# Antibody variants against a bacterial stress-response A/B barrel protein

The target is a bacterial stress-response A/B barrel domain-containing protein.

Target sequence: MFIHSVYFWLKPALSAQDHQTFLEGIASLTEIETVAHGYWGKPAATDRPIIEKGYSYGLVLVFKDQEAHDAYQVDPVHDLFRERCSPFWNRVTIFDTVQEA

Starting antibody Fv, numbered sequentially along each chain: VH: QVQLVQSGAEVKKPGASVKVSCKGSGYTSTKFFIHWVRQAPGQRLEWIGEIYVKYSFTKYNQKFKGRVTLTVDISASTAYMELSSLRSEDTAVYYCARSDGIPSGEYKIGIWGQGTLVTVSS VL: DVVMTQSPLSLPVTPGEPASISCRSSQSLLYTTGVTRLNWYLQKPGQSPQLLIYGASNRASGVPDRFSGSGSGTDFTLKISRVEAEDVGVYYCMQSIQSPYTFGQGTKVEIK

Structure prediction before any mutation:
């Protein structure tokens, strides 16, 4: 399995419309054909010092393998998301993880 | 079989607007694009823009930005292209076309409407 | 904008003989995964365009096997192994690597 985890720090003064556009953009990514499972949401209400809670939204996408992830990266919906939504964030952090046998 | 049926020919004066419709055979999925392409007499095909039906996300050829608006009415299975501030050089056949995502990332624009002639004359 | 250049622009053919159309792009149409964003279309007289080839070399559904596409990077070729009377029309290549998507000038294929 290939696990693609993305954490977004949104700009603080987004309009309601721009924020809604971002959320619809996230949803569209989870619907790309090669995504096996997609989950997204806000930081959980946990407060241990080691927990990163500074992001606005997390997105976790599970792929069968790296080939499926690579197909997601070139999907026209993914291209459209980057074009329309990249102005809405200050920072993105990505963790790509391969499941150990 | 998916089909795209466009509205009929239009004759317009300079400065007017035109809205062309593109009716599908029922949207069982909304995870696809409708593209708009035009062809002036004796000229090559020219891409105008696209709309992702599910969320109405649009991308426009910058040549037309500010004059073109793409919309979709999912309940009517119909996409629309509106072009404003018409000029004589906008005289063309306007096509709608559908593309779906392919897992390998090819961009297959394979289903085309019959075309709509828009004539702009003074 | 990506410029698409076809040659020849006019191609008179004899039925039963092969034909070949060239398309060149001003930049590579290759994506990182080996995907090529190049399509070929045929526009028959009085008709809308019909897709022949996608991804440079994949025949669309219902397209006869006498049509084949090849090439990579910036240089592409459409071949018709044995031209038939129904193959007359204007052939266009189209790129979808970068907005705006652009078409070649067209190659008019007609019977001599």
């Amino acid at each position: 399995m290939f696990i693609h985890s993305v954490y977004f720090w949104l700009k603080p003064a987004l309009s309601a419309q721009d924020h809604q556009t971002f959320l619809e953009g996230i949803a569209s990514l989870t619907e790309i054909e090669t995504v096996a499972h997609g989950y997204w949401g806000k930081p959980a209400a946990t407060d241990r010092p080691i927990i990163e809670k500074g992001y606005s939204y997390g997105l976790v996408l599970v792929f069968k393998d790296q080939e499926a992830h690579d197909a997601y990266q070139v999907d026209p919906v993914h291209d459209l998301f980057r074009e329309r939504c990249s102005p809405f964030w200050n920072r993105v952090t990505i963790f790509d993880t391969v499941q150990e046998a | 079989q998916v089909q795209l049926v466009q509205s009929g020919a239009e004759v317009k004066k300079p400065g007017a607007s035109v809205k062309v419709s593109c009716k599908g055979s029922g949207y069982t999925s909304t995870k696809f694009f409708i593209h708009w392409v035009r062809q002036a007499p004796g000229q090559r095909l020219e891409w105008i823009g696209e709309i992702y039906v599910k969320y109405s996300f649009t991308k426009y050829n910058q040549k037309f930005k500010g004059r073109v608006t793409l919309t979709v009415d999912i309940s009517a299975s119909t996409a629309y292209m509106e072009l404003s501030s018409l000029r004589s050089e906008d005289t063309a056949v306007y096509y709608c076309a559908r593309s779906d995502g392919i897992p390998s990332g090819e961009y297959k624009i394979g289903i085309w409407g019959q075309g709509t002639l828009v004539t702009v004359s003074s | 904008d990506v410029v698409m250049t076809q040659s020849p622009l006019s191609l008179p053919v004899t039925p039963g003989e092969p034909a070949s159309i060239s398309c060149r792009s001003s930049q590579s149409l290759l994506y990182t995964t080996g995907v090529t964003r190049l399509n070929w279309y045929l526009q028959k007289p009085g008709q809308s365009p019909q897709l022949l080839i996608y991804g440079a070399s994949n025949r669309a559904s219902g397209v006869p096997d006498r049509f084949s596409g090849s090439g990579s990077g910036t240089d592409f070729t459409l071949k018709i192994s044995r031209v038939e009377a129904e193959d007359v029309g204007v052939y266009y290549c189209m790129q979808s690597i970068q907005s705006p998507y652009t078409f070649g000038q067209g190659t008019k294929v007609e019977i001599k």

All the complexes here are computed models, and the outcomes drawn from them are predictions, not measurements.

## The heavy-chain loops around target P76 and L80

The first variant carries heavy F57->L, in CDR-H2, and the modelled interface improves greatly. The starting antibody cannot be placed on the target with any confidence, whereas this one settles with the leucine against target E24 and L80, both in helices. A branched aliphatic side chain plausibly fits between them more easily than a broad, rigid ring. This variant becomes the working design.

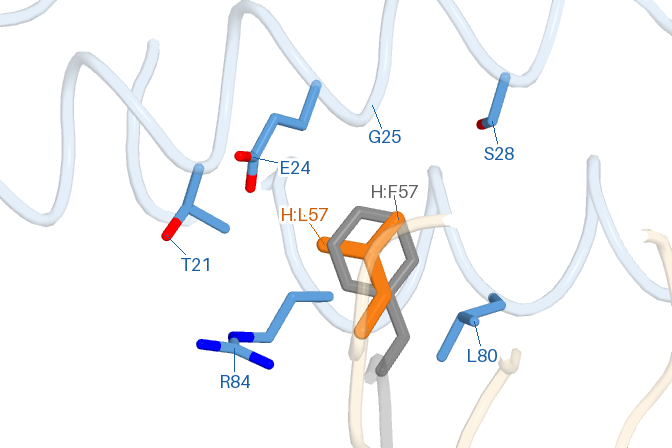
Heavy F57->L, with the old side chain in gray, the new one in orange, and target T21, E24, G25, S28, L80 and R84 in blue. Here and below, any dashes link polar atoms that lie close in one sampled model; the text follows the consensus of the predictions, so the two can differ.

Heavy F33->L makes the same substitution in CDR-H1 and ranks far lower. The phenylalanine lies against a hydrophobic patch formed by target P76, V77 and L80, and with leucine the complex has no reliable arrangement. This patch probably needs the breadth of the ring to cover it, so hydrophobicity alone is not enough. Heavy F33 stays.

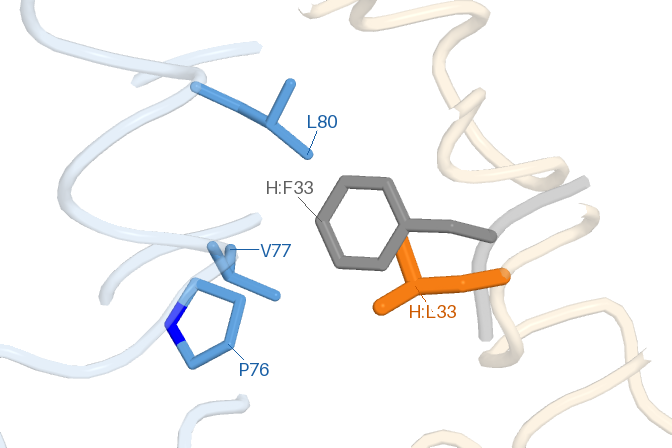
Heavy F33->L beside target P76, V77 and L80.

In CDR-H3, heavy Y107->E is predicted to be severely damaging. The tyrosine rests on target P76, a common pairing of aromatic ring and proline, while the glutamate variant finds no convincing placement. Losing the ring and bringing a negative charge toward an already acidic surface could both contribute. The tyrosine is kept.

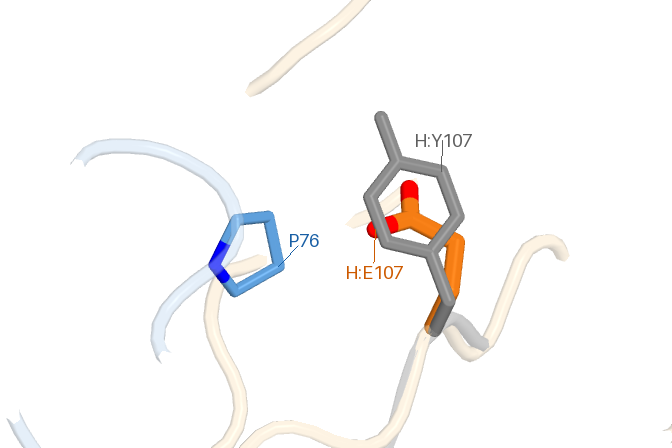
Heavy Y107->E near target P76, with the variant superimposed on the earlier design's pose.

## The charged stretch from target D79 to R84

Light R37->N, in CDR-L1, gives a much poorer predicted binder and is set aside. The arginine forms a salt bridge with target D79 and a hydrogen bond to the backbone of target V74. With asparagine, the docking becomes uncertain. A short, neutral amide cannot supply the charge and presumably lacks the reach as well.

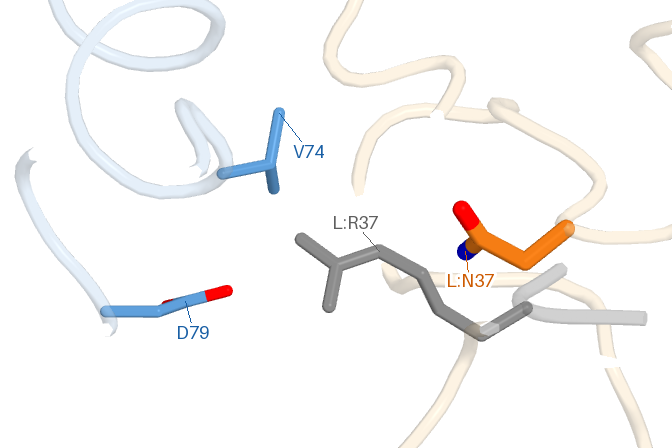
Light R37->N with target V74 and D79.

Heavy K59->N, in CDR-H2, is predicted to be tolerated, ranking about level with the working design. The lysine lies along target L80 and E83 and makes a salt bridge with the latter, whereas asparagine only grazes them. Elsewhere, light S99 loses its hydrogen bond to target E83, and heavy K31 gains one to the backbone of target E31. That gain may offset the losses, or the salt bridge may be worth little. The working design keeps lysine.

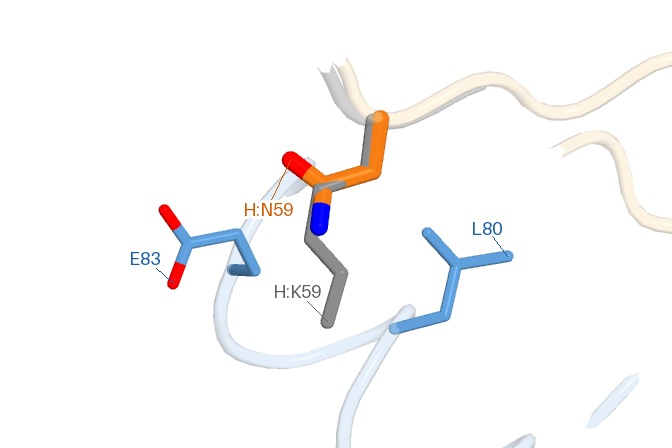
Heavy K59->N next to target L80 and E83.

One position back, heavy T58->S ranks higher. Both residues hydrogen-bond to target R84 through their own backbone, so the contacts do not explain the gain. Removing threonine's methyl group might let the loop sit more comfortably, though that is conjecture. Serine joins heavy L57 in the working design.

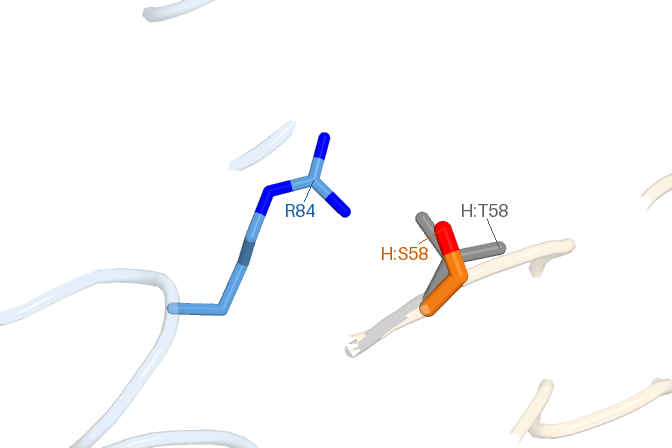
Heavy T58->S alongside target R84.

## CDR-H3 and the light-chain loops

The CDR-H3 pair heavy P103->S + heavy G105->E ranks lower. The proline brushes target E33 and the glycine brushes target V74, but neither replacement keeps a consistent contact. Such faint contacts seem little to lose, and the cost may lie in loop shape, since proline restrains a backbone and glycine permits unusual turns. The two effects cannot be separated here, and neither mutation is retained.

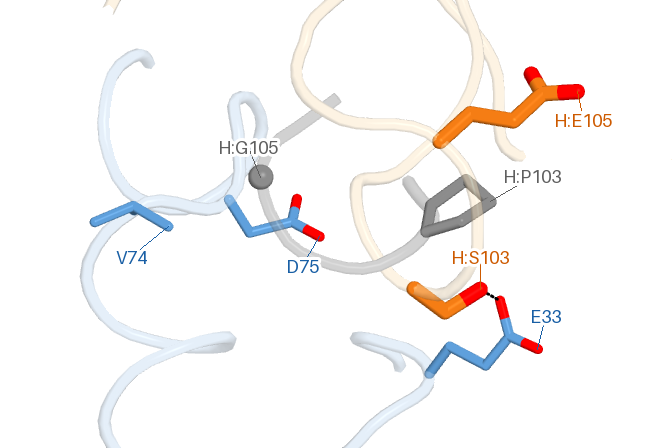
Heavy P103->S + heavy G105->E, shown with target E33, V74 and D75.

Light R37->N comes up again, now with heavy S58 present, and the modelled interface deteriorates just as clearly, again by a wide margin. Without the arginine's links to target D79 and the V74 backbone, the antibody has no well-defined position. The gain in CDR-H2 evidently cannot cover for this loss, and arginine remains.

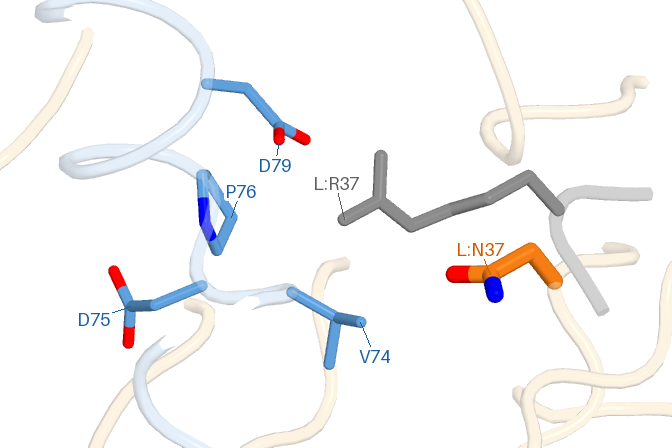
Light R37->N among target V74, D75, P76 and D79.

With light S99->K, in CDR-L3, the antibody is a far poorer predicted binder. Serine hydrogen-bonds to target E83, and although lysine might seem a natural partner for that glutamate, the variant yields no trustworthy complex. A gap that serine already spans is probably too tight for so long a side chain, whatever its charge. Serine stays.

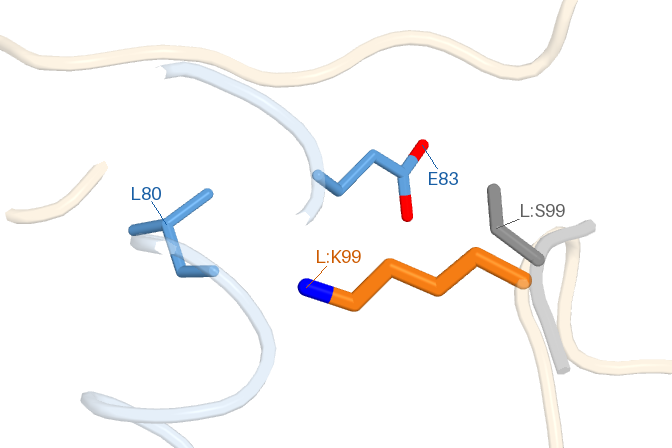
Light S99->K near target L80 and E83, with the variant overlaid on the earlier design's pose.

## Along target E24 to E31 and D70 to L80

Heavy Y55->S, in CDR-H2, is predicted to be damaging and is not carried forward. The tyrosine stretches along a target helix, covering E24, A27, S28 and E31 and hydrogen-bonding to E31. Serine manages only a glancing contact with target E24. The position seems to need a side chain long enough to span successive helical turns.

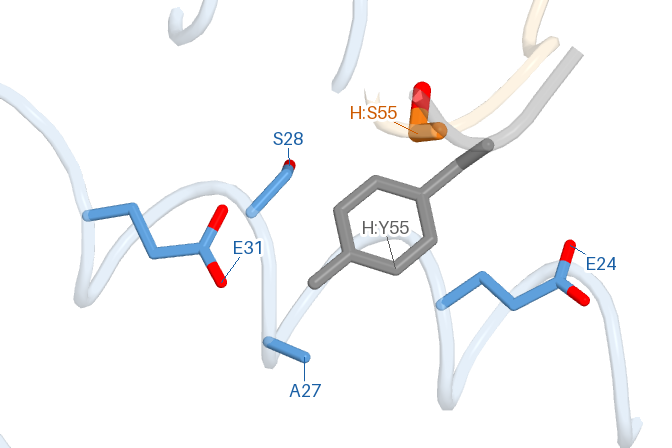
Heavy Y55->S against target E24, A27, S28 and E31.

Light T33->V, in CDR-L1, leaves the ranking essentially unchanged. Threonine sits against target D70, while valine, similar in shape but without the hydroxyl, makes no lasting contact. That particular interaction therefore appears to contribute little. The working design keeps threonine.

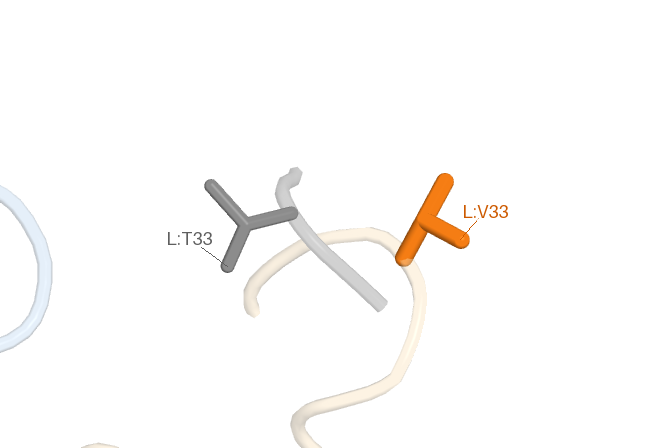
Light T33->V, with the old binder superimposed on the new pose and no target residue close enough to draw.

Heavy G101->N, in CDR-H3, is predicted to be tolerated, with no clear gain or loss. Glycine has no persistent contact with the target, and asparagine just reaches target D75, P76 and V77. There seems to be room for a side chain here, but merely approaching the surface adds no evident benefit. Glycine is retained.

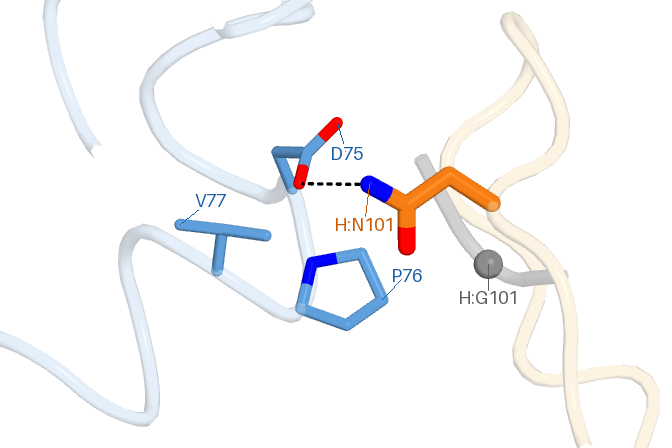
Heavy G101->N beside target D75, P76 and V77.

Heavy E50->V, at the start of CDR-H2, ranks far lower and is dropped. Glutamate and valine both make only marginal contact with target L80, so the direct contacts offer no explanation. The glutamate may help organize neighbouring antibody side chains through polar interactions that valine cannot make.

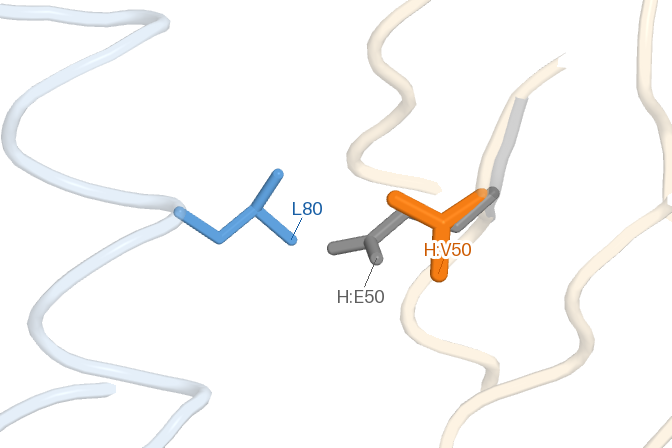
Heavy E50->V with target L80.

## CDR-H2 and CDR-L1

With heavy Y55->F + light T33->G, the modelled interface deteriorates. Phenylalanine still covers target E24, A27, S28 and E31 but cannot make the tyrosine's hydrogen bond to E31. In the light chain, glycine gives up the contact with target D70, while light Y31 comes to lie against target D79. Since valine at light 33 lost the D70 contact without penalty, the missing tyrosine hydroxyl is a reasonable suspect. Glycine could also loosen CDR-L1, however, so the cause remains open. Neither mutation is kept.

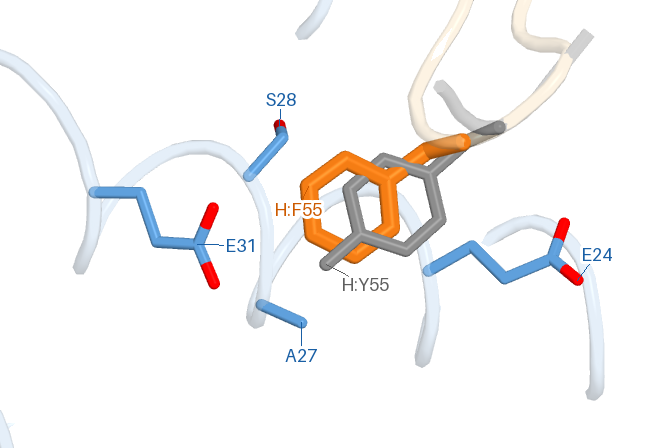
Heavy Y55->F alongside target E24, A27, S28 and E31.

Heavy S58->R is predicted to be strongly damaging. The backbone hydrogen bond to target R84 disappears, leaving the arginine only skimming target L80 and R84. Its bulk, or repulsion between the two arginines, may displace the loop. Serine also outranks threonine here, which fits a position that works through its backbone and prefers a small side chain. Heavy S58 remains.

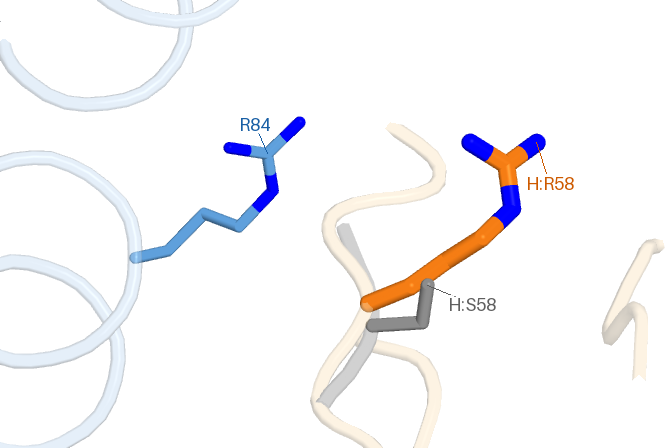
Heavy S58->R next to target R84.

The combination heavy L57->G + light R37->N is a much poorer predicted binder, and it docks in a different pose. Heavy 57 leaves target E24 and L80 for faint contacts with target H19, L23 and Y57. Light 37 trades target V74 and D79 for a hydrogen bond to target Q17. These new partners probably just reflect the displacement of the antibody. Light R37->N is already very damaging alone, so the glycine's share cannot be judged, and the working design is unchanged.

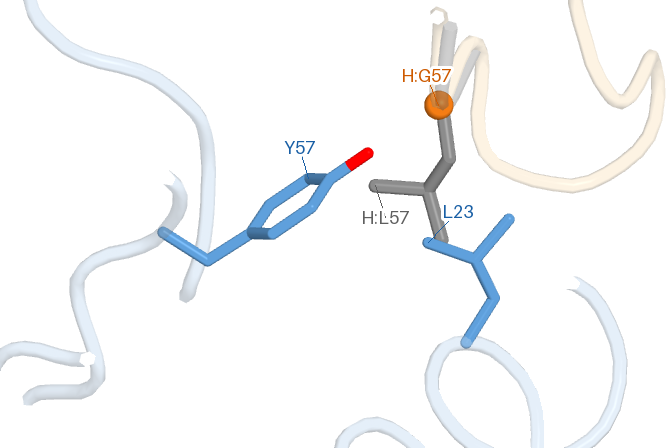
Heavy L57->G near target L23 and Y57, with the old binder overlaid on the new pose.

Heavy Y55->R + light T32->F is predicted to be advantageous. Arginine gives up the tyrosine's contact with target A27 but still lies along E24 and S28, and it forms salt bridges with E24 and E31 where tyrosine offered a hydrogen bond to E31. Nearby, heavy Y52 gains contact with target S28. In CDR-L1, a threonine with no regular partner becomes a phenylalanine nestled against target D70, Q73 and V74. Charge pairing at one site and added buried surface at the other could each help, but neither is tested alone. Both mutations enter the working design.

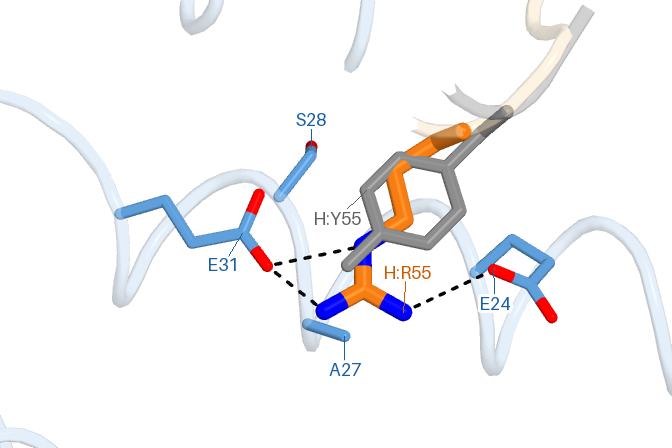
Heavy Y55->R with target E24, A27, S28 and E31.

Light R37->K ranks far lower, although it preserves the charge. Lysine only just meets target D79 and reproduces neither the salt bridge nor the hydrogen bond to the target V74 backbone. Light F32 and T33 also lose their contacts with target D70. Taken with the asparagine variants, this suggests that arginine's long reach and forked guanidinium group let it engage a side chain and the backbone together, steadying the loop. Arginine is kept.

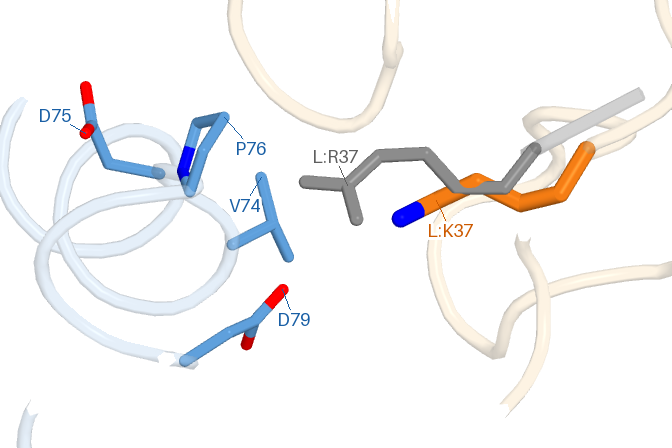
Light R37->K among target V74, D75, P76 and D79.

## The whole interface

The best design overall carries heavy Y55->R + heavy F57->L + heavy T58->S + light T32->F. It ranks far higher than the start, and its interface is predicted with confidence.

Final design: VH: QVQLVQSGAEVKKPGASVKVSCKGSGYTSTKFFIHWVRQAPGQRLEWIGEIYVKRSLSKYNQKFKGRVTLTVDISASTAYMELSSLRSEDTAVYYCARSDGIPSGEYKIGIWGQGTLVTVSS VL: DVVMTQSPLSLPVTPGEPASISCRSSQSLLYFTGVTRLNWYLQKPGQSPQLLIYGASNRASGVPDRFSGSGSGTDFTLKISRVEAEDVGVYYCMQSIQSPYTFGQGTKVEIK

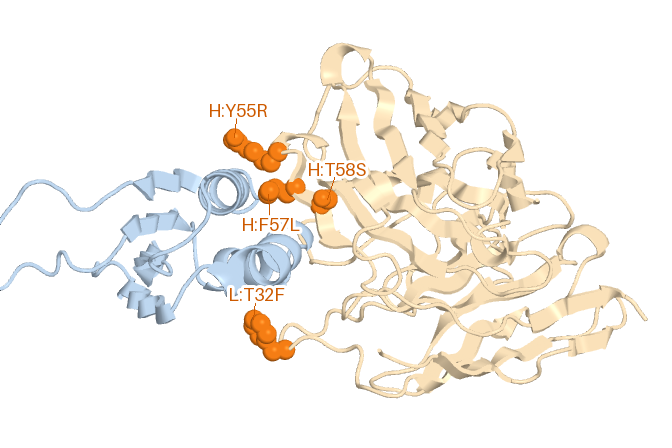
The final complex, with the target in pale blue, the binder in pale orange and the side chains that differ from the start as orange spheres.

The predictions favor a binder that covers target P76, V77 and L80 with well-matched hydrophobic side chains: aromatic rings at heavy 33 and 107, and leucine in preference to phenylalanine at heavy 57. Around that patch, they favor partners of the right length for the target's acidic residues, notably arginine at light 37 for D79 and the V74 backbone, and a small hydrogen-bond donor at light 99 for E83. Heavy 55 appears to want a long side chain with a polar tip that reaches target E31, and the top-ranked combination pairs arginine there with phenylalanine at light 32.

The models also prefer a small residue at heavy 58, glutamate at heavy 50, and heavy P103 and G105 left together, for reasons the contacts do not settle. Heavy 59, heavy 101 and light 33 each accept a modest substitution. The changes to avoid are shrinking or charging the rings over the hydrophobic patch, placing long basic side chains at heavy 58 or light 99, and replacing light R37, even with lysine.